# Side-chain substitutions in a minibinder against an Actinomycetota protein

The target is a pyridoxamine 5'-phosphate oxidase putative domain-containing protein from Actinomycetota, and the sequence used may be a single domain of it.

Target sequence: MSVRIDPTQVAGAVARRPFAYVITVSSDDGPHVRAVVAQWLGESFVARVGRRTTNNVEETGTATIVWPPLSVGERRHEYDDHTVIADCSAKCRDNGDSHELTAKPKGAVWHRPAK

Starting design: DIDYSSFEFDGQEVDDGDLFSVSIILIRKVLYLSIEVNGNIFDVFFKKNKDGKIVYQFFGNDKDKKLSKKQERTVRKILEIIKDEIKKFGFKIN

Here is the predicted structure of the unmutated complex.
């Protein structure tokens, strides 16, 4: 069962989540999953990514970010056992030696696990 | 809008009587499994590459994103227990 998160509140919702997965798709290479540390800056998540993610984002302008639930010992609040899934508009830039993803949430949910 | 299907297992045993639960979520043609056992979260992603071959990746609950050999063995046993459900989403193990 999924509970909607206002896009402007996603940063607060995931503030205690230490890492996430960036999922991107393309017509040529199929879907790609990359683990990242996503940092909130202004209105977007920023993360270091590789060539596959960059190519997919350049093609589609989108990315999905998935934050796993917190481990049981780290849970303190009601939604800490939920997965957070955010659909984002996205762009990447090449700053010489690195690829940087910028992803702005457009929709997000708390996904409830089985009890 | 986020459009995905999910299925959940809870309370099944693996190894020395440890209970596990799993959420199975299909996200943009990637099958995401969030596996909880002994208070730890393990993530498994299934996808089909361009050739239609099914591949999958394991991620652990640590920041180095590696499972120990024991953890990977436990996760693979859990995957075997739920393999019929994975197959219903069009994916398979091995």
């Amino acid at each position: 069962m999924s509970v909607r998160i206002d896009p402007t509140q996603v940063a607060g919702a995931v503030a205690r989540r230490p890492f996430a997965y960036v999922i991107t798709v393309s017509s040529d290479d199929g879907p790609h999953v990359r683990a990242v540390v996503a940092q909130w800056l202004g209105e977007s998540f920023v993360a270091r990514v590789g060539r596959r993610t960059t190519n997919n984002v350049e093609e589609t302008g989108t990315a999905t970010i998935v934050w796993p639930p917190l481990s049981v010992g780290e849970r303190r609040h009601e939604y800490d056992d939920h997965t957070v899934i955010a659909d984002c508009s996205a762009k990447c830039r090449d700053n010489g030696d690195s690829h940087e993803l910028t992803a702005k949430p457009k929709g997000a949910v708390w996904h409830r696990p089985a009890k | 809008d986020i459009d995905y299907s999910s299925f959940e297992f809870d309370g099944q045993e693996v190894d020395d009587g440890d209970l596990f639960s799993v959420s199975i979520i299909l996200i943009r043609k990637v099958l995401y499994l969030s596996i909880e056992v002994n208070g730890n979260i393990f993530d498994v992603f299934f996808k089909k590459n361009k050739d239609g071959k099914i591949v999958y990746q394991f991620f652990g609950n640590d920041k180095d994103k590696k499972l120990s050999k024991k953890q990977e063995r436990t996760v693979r046993k859990i995957l075997e227990i739920i393999k019929d459900e994975i197959k219903k989403f069009g994916f398979k193990i091995n």

The starting design is a 94-residue minibinder that lays its strands and loops against a largely stranded face of the target. Its N-terminal residues and second strand sit near target Ile85, Asp87 and His111. Its third, fourth and fifth strands cover a region that includes target Tyr21, Ile23, Pro31, Val33 and Val66.

All structures and binding effects here are computed, not measured, and may be mistaken. Each variant is built on the best design so far, called the incumbent, and compared with it.

## The loops, the second strand and their neighbours

The first variant is Asn61Leu, in a binder loop where the asparagine only grazes target Ser71. Predicted affinity is essentially unchanged, and the starting design remains the incumbent. The leucine brushes target Phe19 instead, probably burying too little surface to matter.

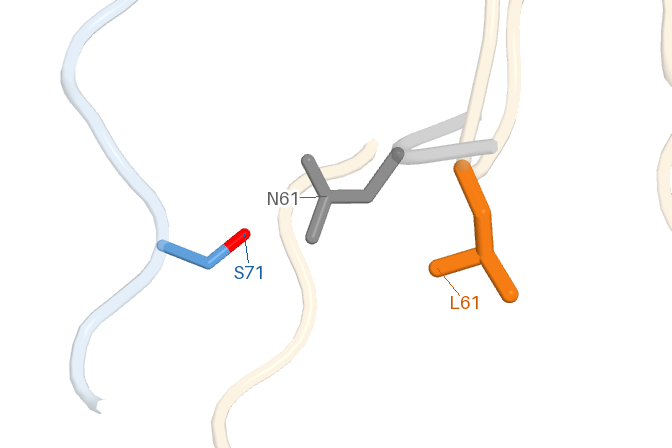
Asn61Leu beside target Ser71, with the old side chain in gray, the new one in orange and target residues in blue, as in all the close-ups. Here and below, any dashes link polar atoms that lie close in one sampled model; some don't hold up in repeat predictions, and the text doesn't count them.

Tyr4Val and Ile27Leu come next. Binder Tyr4 rests on target Ile85, Val109 and His111, while binder Ile27 lies against target Ile23, Thr64 and Ile85. The pair scores level with the incumbent and is not kept. The valine reaches only His111, and the leucine holds Thr64 and Ile85 but loses Ile23. Both side chains are still hydrophobic, and new packing by binder Ile2 and Ser6 may offset what they give up.

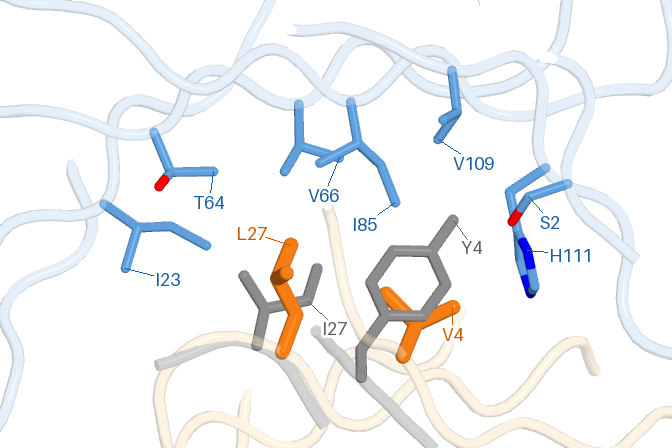
Ile27Leu and Tyr4Val with target residues including Ile23, Thr64, Ile85, Val109 and His111.

The following variant combines Arg28Trp and Tyr32Met. Binder Arg28 leans on target Val25, hydrogen-bonds to Thr64 and forms a salt bridge with Asp87, and binder Tyr32 touches target Val66. This variant ranks worse. The tryptophan keeps only the Thr64 hydrogen bond, while the methionine meets target Tyr21 as well as Val66. Losing the charge pair is a plausible cost, although the two substitutions cannot be separated.

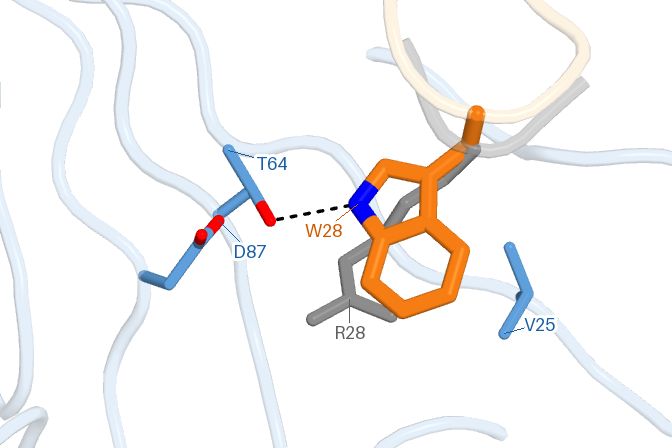
Arg28Trp with target Val25, Thr64 and Asp87.

Glu8Asp shortens a binder side chain that touches target Ala114, and Ile25His replaces one lying on target Ile85 and His111. Together they lower predicted affinity. The aspartate forms a salt bridge with target Arg112 and contacts Pro113, and the histidine retains only His111. A polar ring may suit this spot less well than isoleucine, but the aspartate could also be responsible. Either way, a new salt bridge does not guarantee a better design.

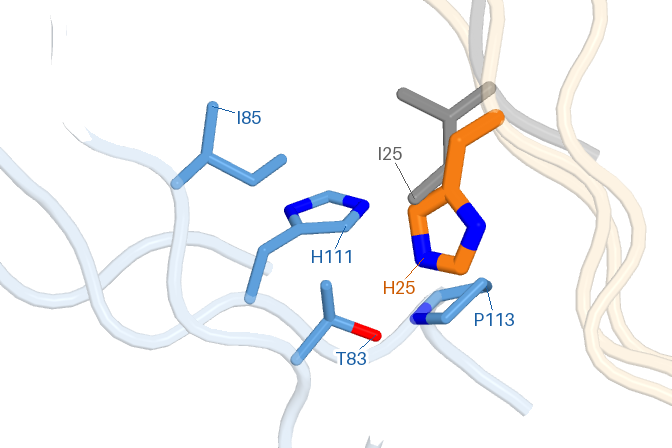
Ile25His with target Thr83, Ile85, His111 and Pro113.

Ser6Val is paired with Tyr32Ile. The binder serine has only a glancing contact with target His111, and the tyrosine sits on target Val66. The result scores below the incumbent, and the binder's pose shifts. Binder Val6 packs against target His111 and Pro113 and makes a backbone hydrogen bond with Ala114. Binder Ile32 leaves Val66 for target Tyr21, Ile23 and Val33. The movement may cost more than these contacts return, since binder Ile25 comes away from target Ile85 and His111.

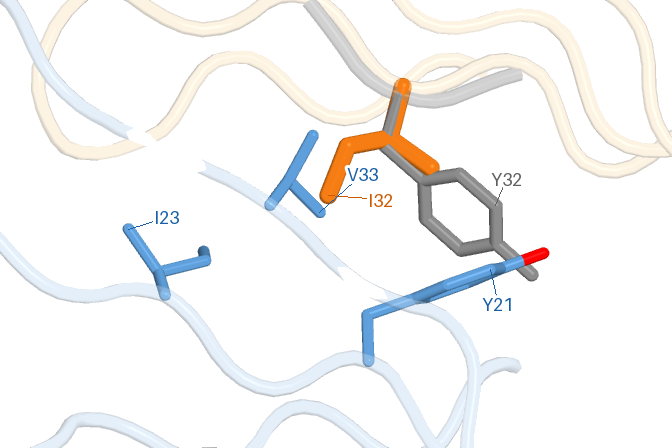
Tyr32Ile with target Tyr21, Ile23 and Val33, the old binder laid onto the new pose.

## The fourth strand and the strands beside it

Lys48Leu alters a fourth-strand binder residue that just reaches target Pro31. Predicted affinity falls. The leucine finds no lasting contact with the target, and the interface offers no clear explanation. One possibility is that an exposed position is better served by a charged side chain than a greasy one.

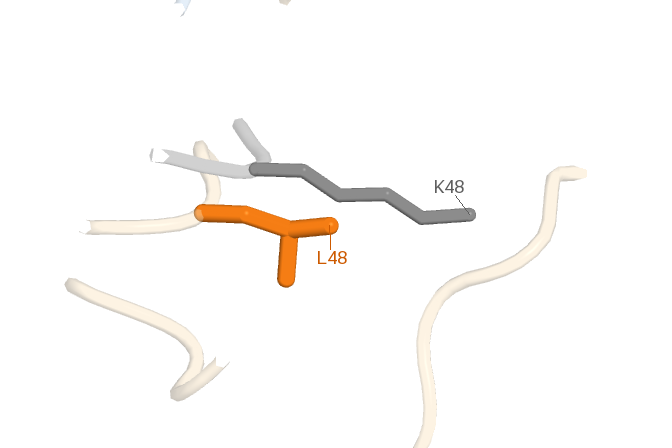
Lys48Leu, with no target residue near enough to be drawn.

In Asp43Tyr, the outgoing binder aspartate hydrogen-bonds to target Tyr21 and lies against both that ring and Pro68. The variant ranks far worse. The tyrosine touches the same residues but lacks the hydrogen bond, and binder Phe59 loses contact with target Ala35. Because this substitution stands alone, the loss belongs to position 43. The site appears to prefer a compact hydrogen-bond acceptor to a bulky ring.

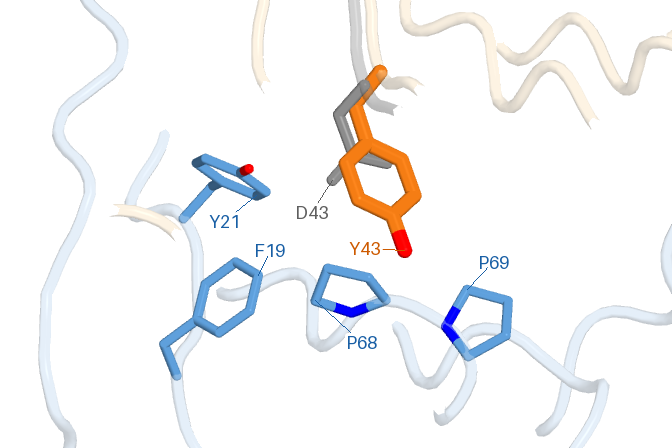
Asp43Tyr with target Phe19, Tyr21, Pro68 and Pro69.

Ile27Thr and Phe45Tyr each introduce a hydroxyl. Binder Ile27 covers target Ile23, Thr64 and Ile85, and binder Phe45 covers target Tyr21 and Val33. The pair scores far below the incumbent, and no reliable bound arrangement emerges, so there are no new contacts to interpret. Burying a hydroxyl without a partner costs hydrogen bonds to water, which could be the problem at either position or both.

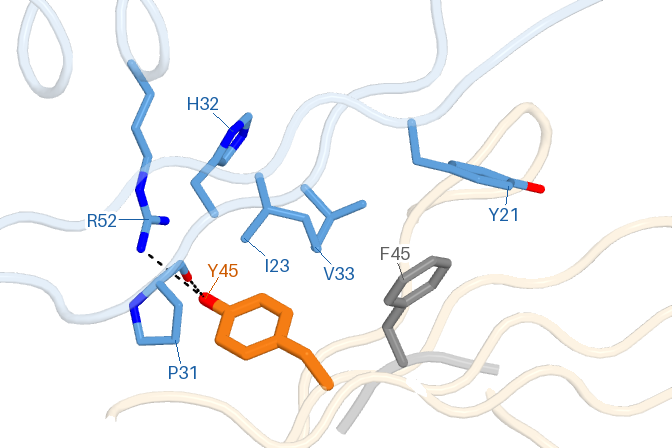
Phe45Tyr with target residues including Tyr21, Ile23, Pro31 and Val33.

Val30Ile and Phe45Val change side-chain size in the same area. Binder Val30 nestles among target Ile23, Pro31 and Val33, near the contact of binder Phe45 with target Tyr21 and Val33. The ranking hardly moves, and the starting design stays in place. The isoleucine keeps all of Val30's partners, while the new valine touches only Val33. The patch seems to tolerate different nonpolar shapes, though one substitution might be compensating for the other.

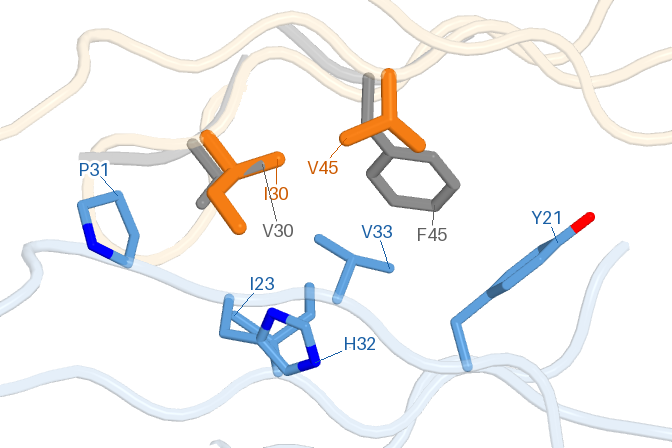
Val30Ile and Phe45Val with target residues including Tyr21, Ile23, Pro31 and Val33.

## The third strand

Glu36Ser replaces a binder glutamate that rests on target Val72 and forms a salt bridge with Arg75. Predicted affinity holds steady, so the variant is not adopted. The serine contacts target Lys115 and hydrogen-bonds to its backbone. Either this makes up for the salt bridge, or the bridge contributes little, as is common for charge pairs exposed to water.

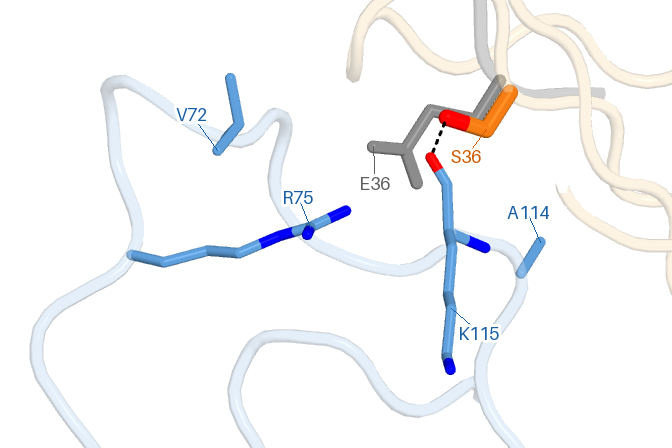
Glu36Ser with target Val72, Arg75, Ala114 and Lys115.

Glu8Asp returns, now with Tyr32Arg. The original binder residues touch target Ala114 and Val66, respectively. This combination ranks worse than the incumbent. The aspartate stays on Ala114, and the arginine keeps Val66 while adding a hydrogen bond to target Thr83. Elsewhere, binder Ile27 slips off target Ile85, and binder Lys47 loses its hydrogen bond to the target backbone. A charge beside Val66 may be unwelcome, but Glu8Asp has now appeared in two poorer variants and remains a suspect.

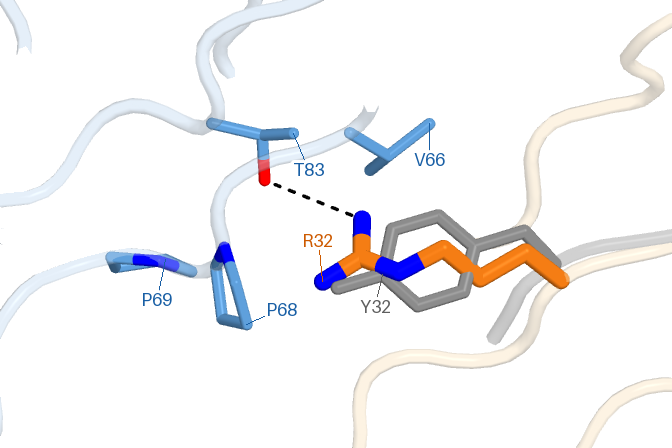
Tyr32Arg with target Val66, Pro68, Pro69 and Thr83.

Val30Asp and Glu36Asp place aspartates at two binder positions, one set among target Ile23, Pro31 and Val33, the other facing target Val72 and Arg75. Predicted affinity drops sharply, and the binder cannot be placed on the target with confidence. Val30Asp is the likelier cause, since it puts a charge into a nonpolar patch and position 36 has already tolerated serine. Neither aspartate is tested alone, however.

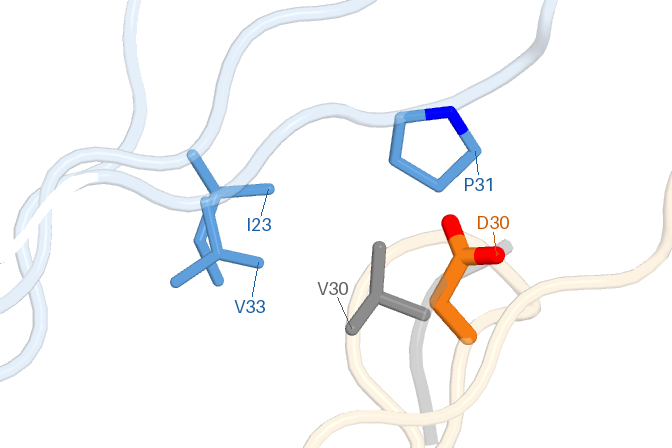
Val30Asp with target Ile23, Pro31 and Val33.

## Around target Pro31, Ala35 and Pro69

Lys47Phe exchanges a binder lysine that lies on target Pro31, hydrogen-bonds to its backbone and sits near the positive charge of target Arg52. Predicted affinity rises, and this variant becomes the incumbent. The phenylalanine keeps the Pro31 packing but gives up the hydrogen bond. Aromatic rings pack well on proline, and a neutral side chain avoids repelling Arg52, so both effects may contribute. Binder Asp3 also gains a hydrogen bond to target Ser2.

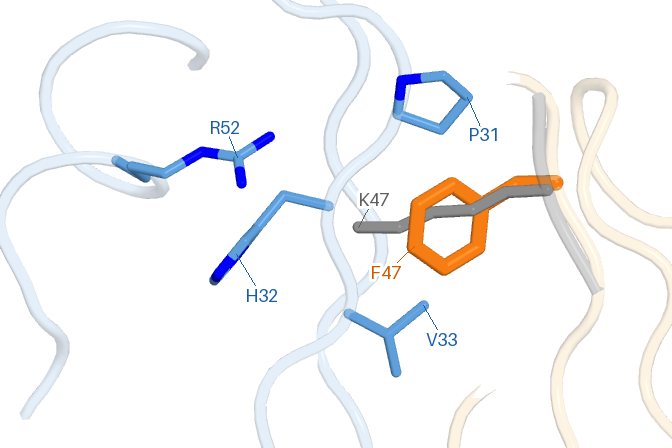
Lys47Phe with target Pro31, His32, Val33 and Arg52.

Ile41Leu and Lys63Leu are made on top of Lys47Phe. In that design, binder Ile41 touches target Pro69 and Ser71, and binder Lys63 stretches across target Phe19, Ala35, Val36 and Val37. The variant scores above the incumbent and replaces it. Leu41 keeps only Ser71, and Leu63 keeps Ala35, Val36 and Val37. Since the contacts shrink, the gain may come from better-matched chemistry, as leucine covers a nonpolar surface without bringing a charge to it. The share due to each substitution is unknown.

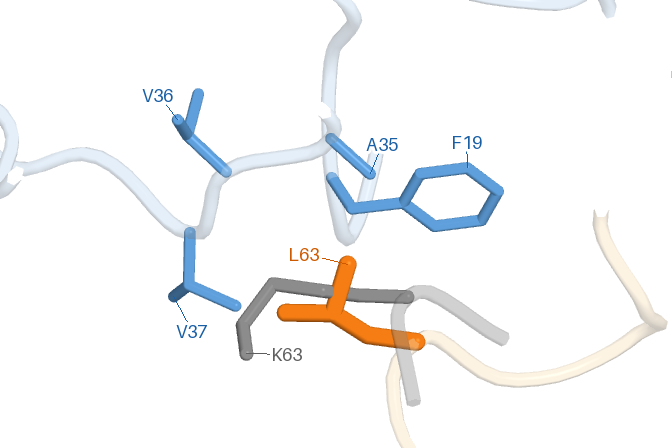
Lys63Leu with target Phe19, Ala35, Val36 and Val37.

Ser34Ala removes the hydroxyl from a binder residue in faint contact with target Pro69. It ranks alongside the incumbent, which is retained. The alanine settles against Pro69, and binder Tyr32 gains contact with target Thr83, but these additions are apparently too small to register.

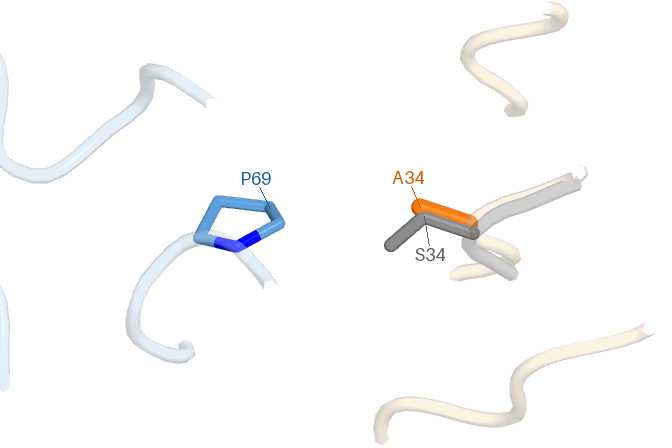
Ser34Ala beside target Pro69.

Tyr32Phe is combined with Phe59Glu. Binder Tyr32 lies on target Val66, and binder Phe59 spans target Tyr21, Val33 and Ala35. The design ranks far worse and is dropped. Phe32 keeps Val66 and adds target Pro68, whereas Glu59 holds only Tyr21. Binder Arg28 also loses its hydrogen bond to target Thr64. Trading a ring for a carboxylate on a hydrophobic surface is the more probable cause, although a role for the missing tyrosine hydroxyl is not excluded.

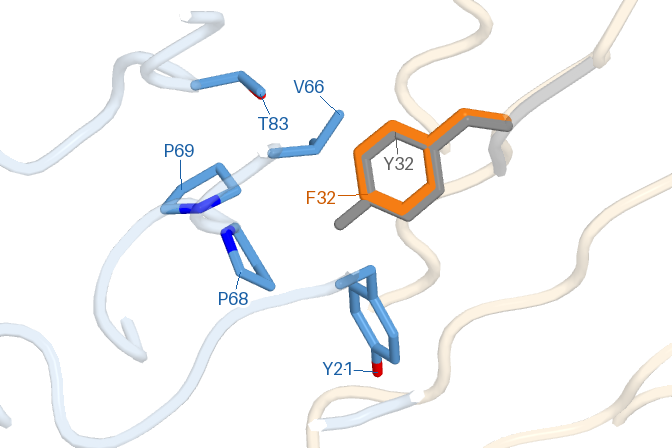
Tyr32Phe with target Tyr21, Val66, Pro68, Pro69 and Thr83.

## The resulting interface

The best design carries Ile41Leu, Lys47Phe and Lys63Leu. It ranks better than the starting design, and its interface is modelled with confidence.

Final design: DIDYSSFEFDGQEVDDGDLFSVSIILIRKVLYLSIEVNGNLFDVFFFKNKDGKIVYQFFGNDLDKKLSKKQERTVRKILEIIKDEIKKFGFKIN

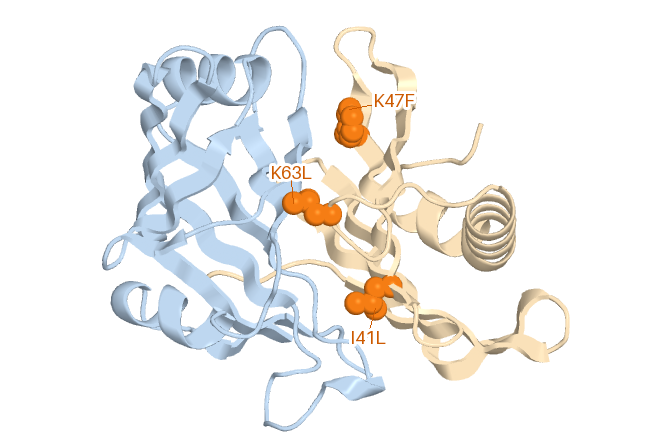
The whole final complex, with the target in pale blue, the binder in pale orange and the side chains that differ from the start as orange spheres.

The predictions favor nonpolar coverage of the target surface formed by Tyr21, Ile23, Pro31, Val33 and Ala35 through Val37. Binder Ile27, Val30, Phe45, Phe47, Phe59 and Leu63 provide it. Phenylalanine is preferred to lysine at position 47, beside target Pro31 and Arg52, and the leucines at 41 and 63 are supported as a pair. Binder Tyr4 and Ile25 extend the packing toward target His111. Size seems negotiable at positions 4, 27, 30 and 45, where paired hydrophobic swaps leave predicted affinity about the same.

Among the polar contacts, the predictions most clearly favor keeping the compact binder Asp43, hydrogen-bonded to target Tyr21. Binder Arg28, facing target Thr64 and Asp87, and Tyr32, on target Val66, also look worth keeping, though their replacements are only tested alongside other substitutions. Positions 34, 36 and 61 accept the alternatives tried without benefit.

The predictions argue against a bulky ring at binder position 43 and a leucine at position 48, which has no stable target partner. On evidence from paired substitutions, they also argue against acids at 30 and 59 and against adding hydroxyls at 27 and 45, where the target presents a largely hydrophobic surface.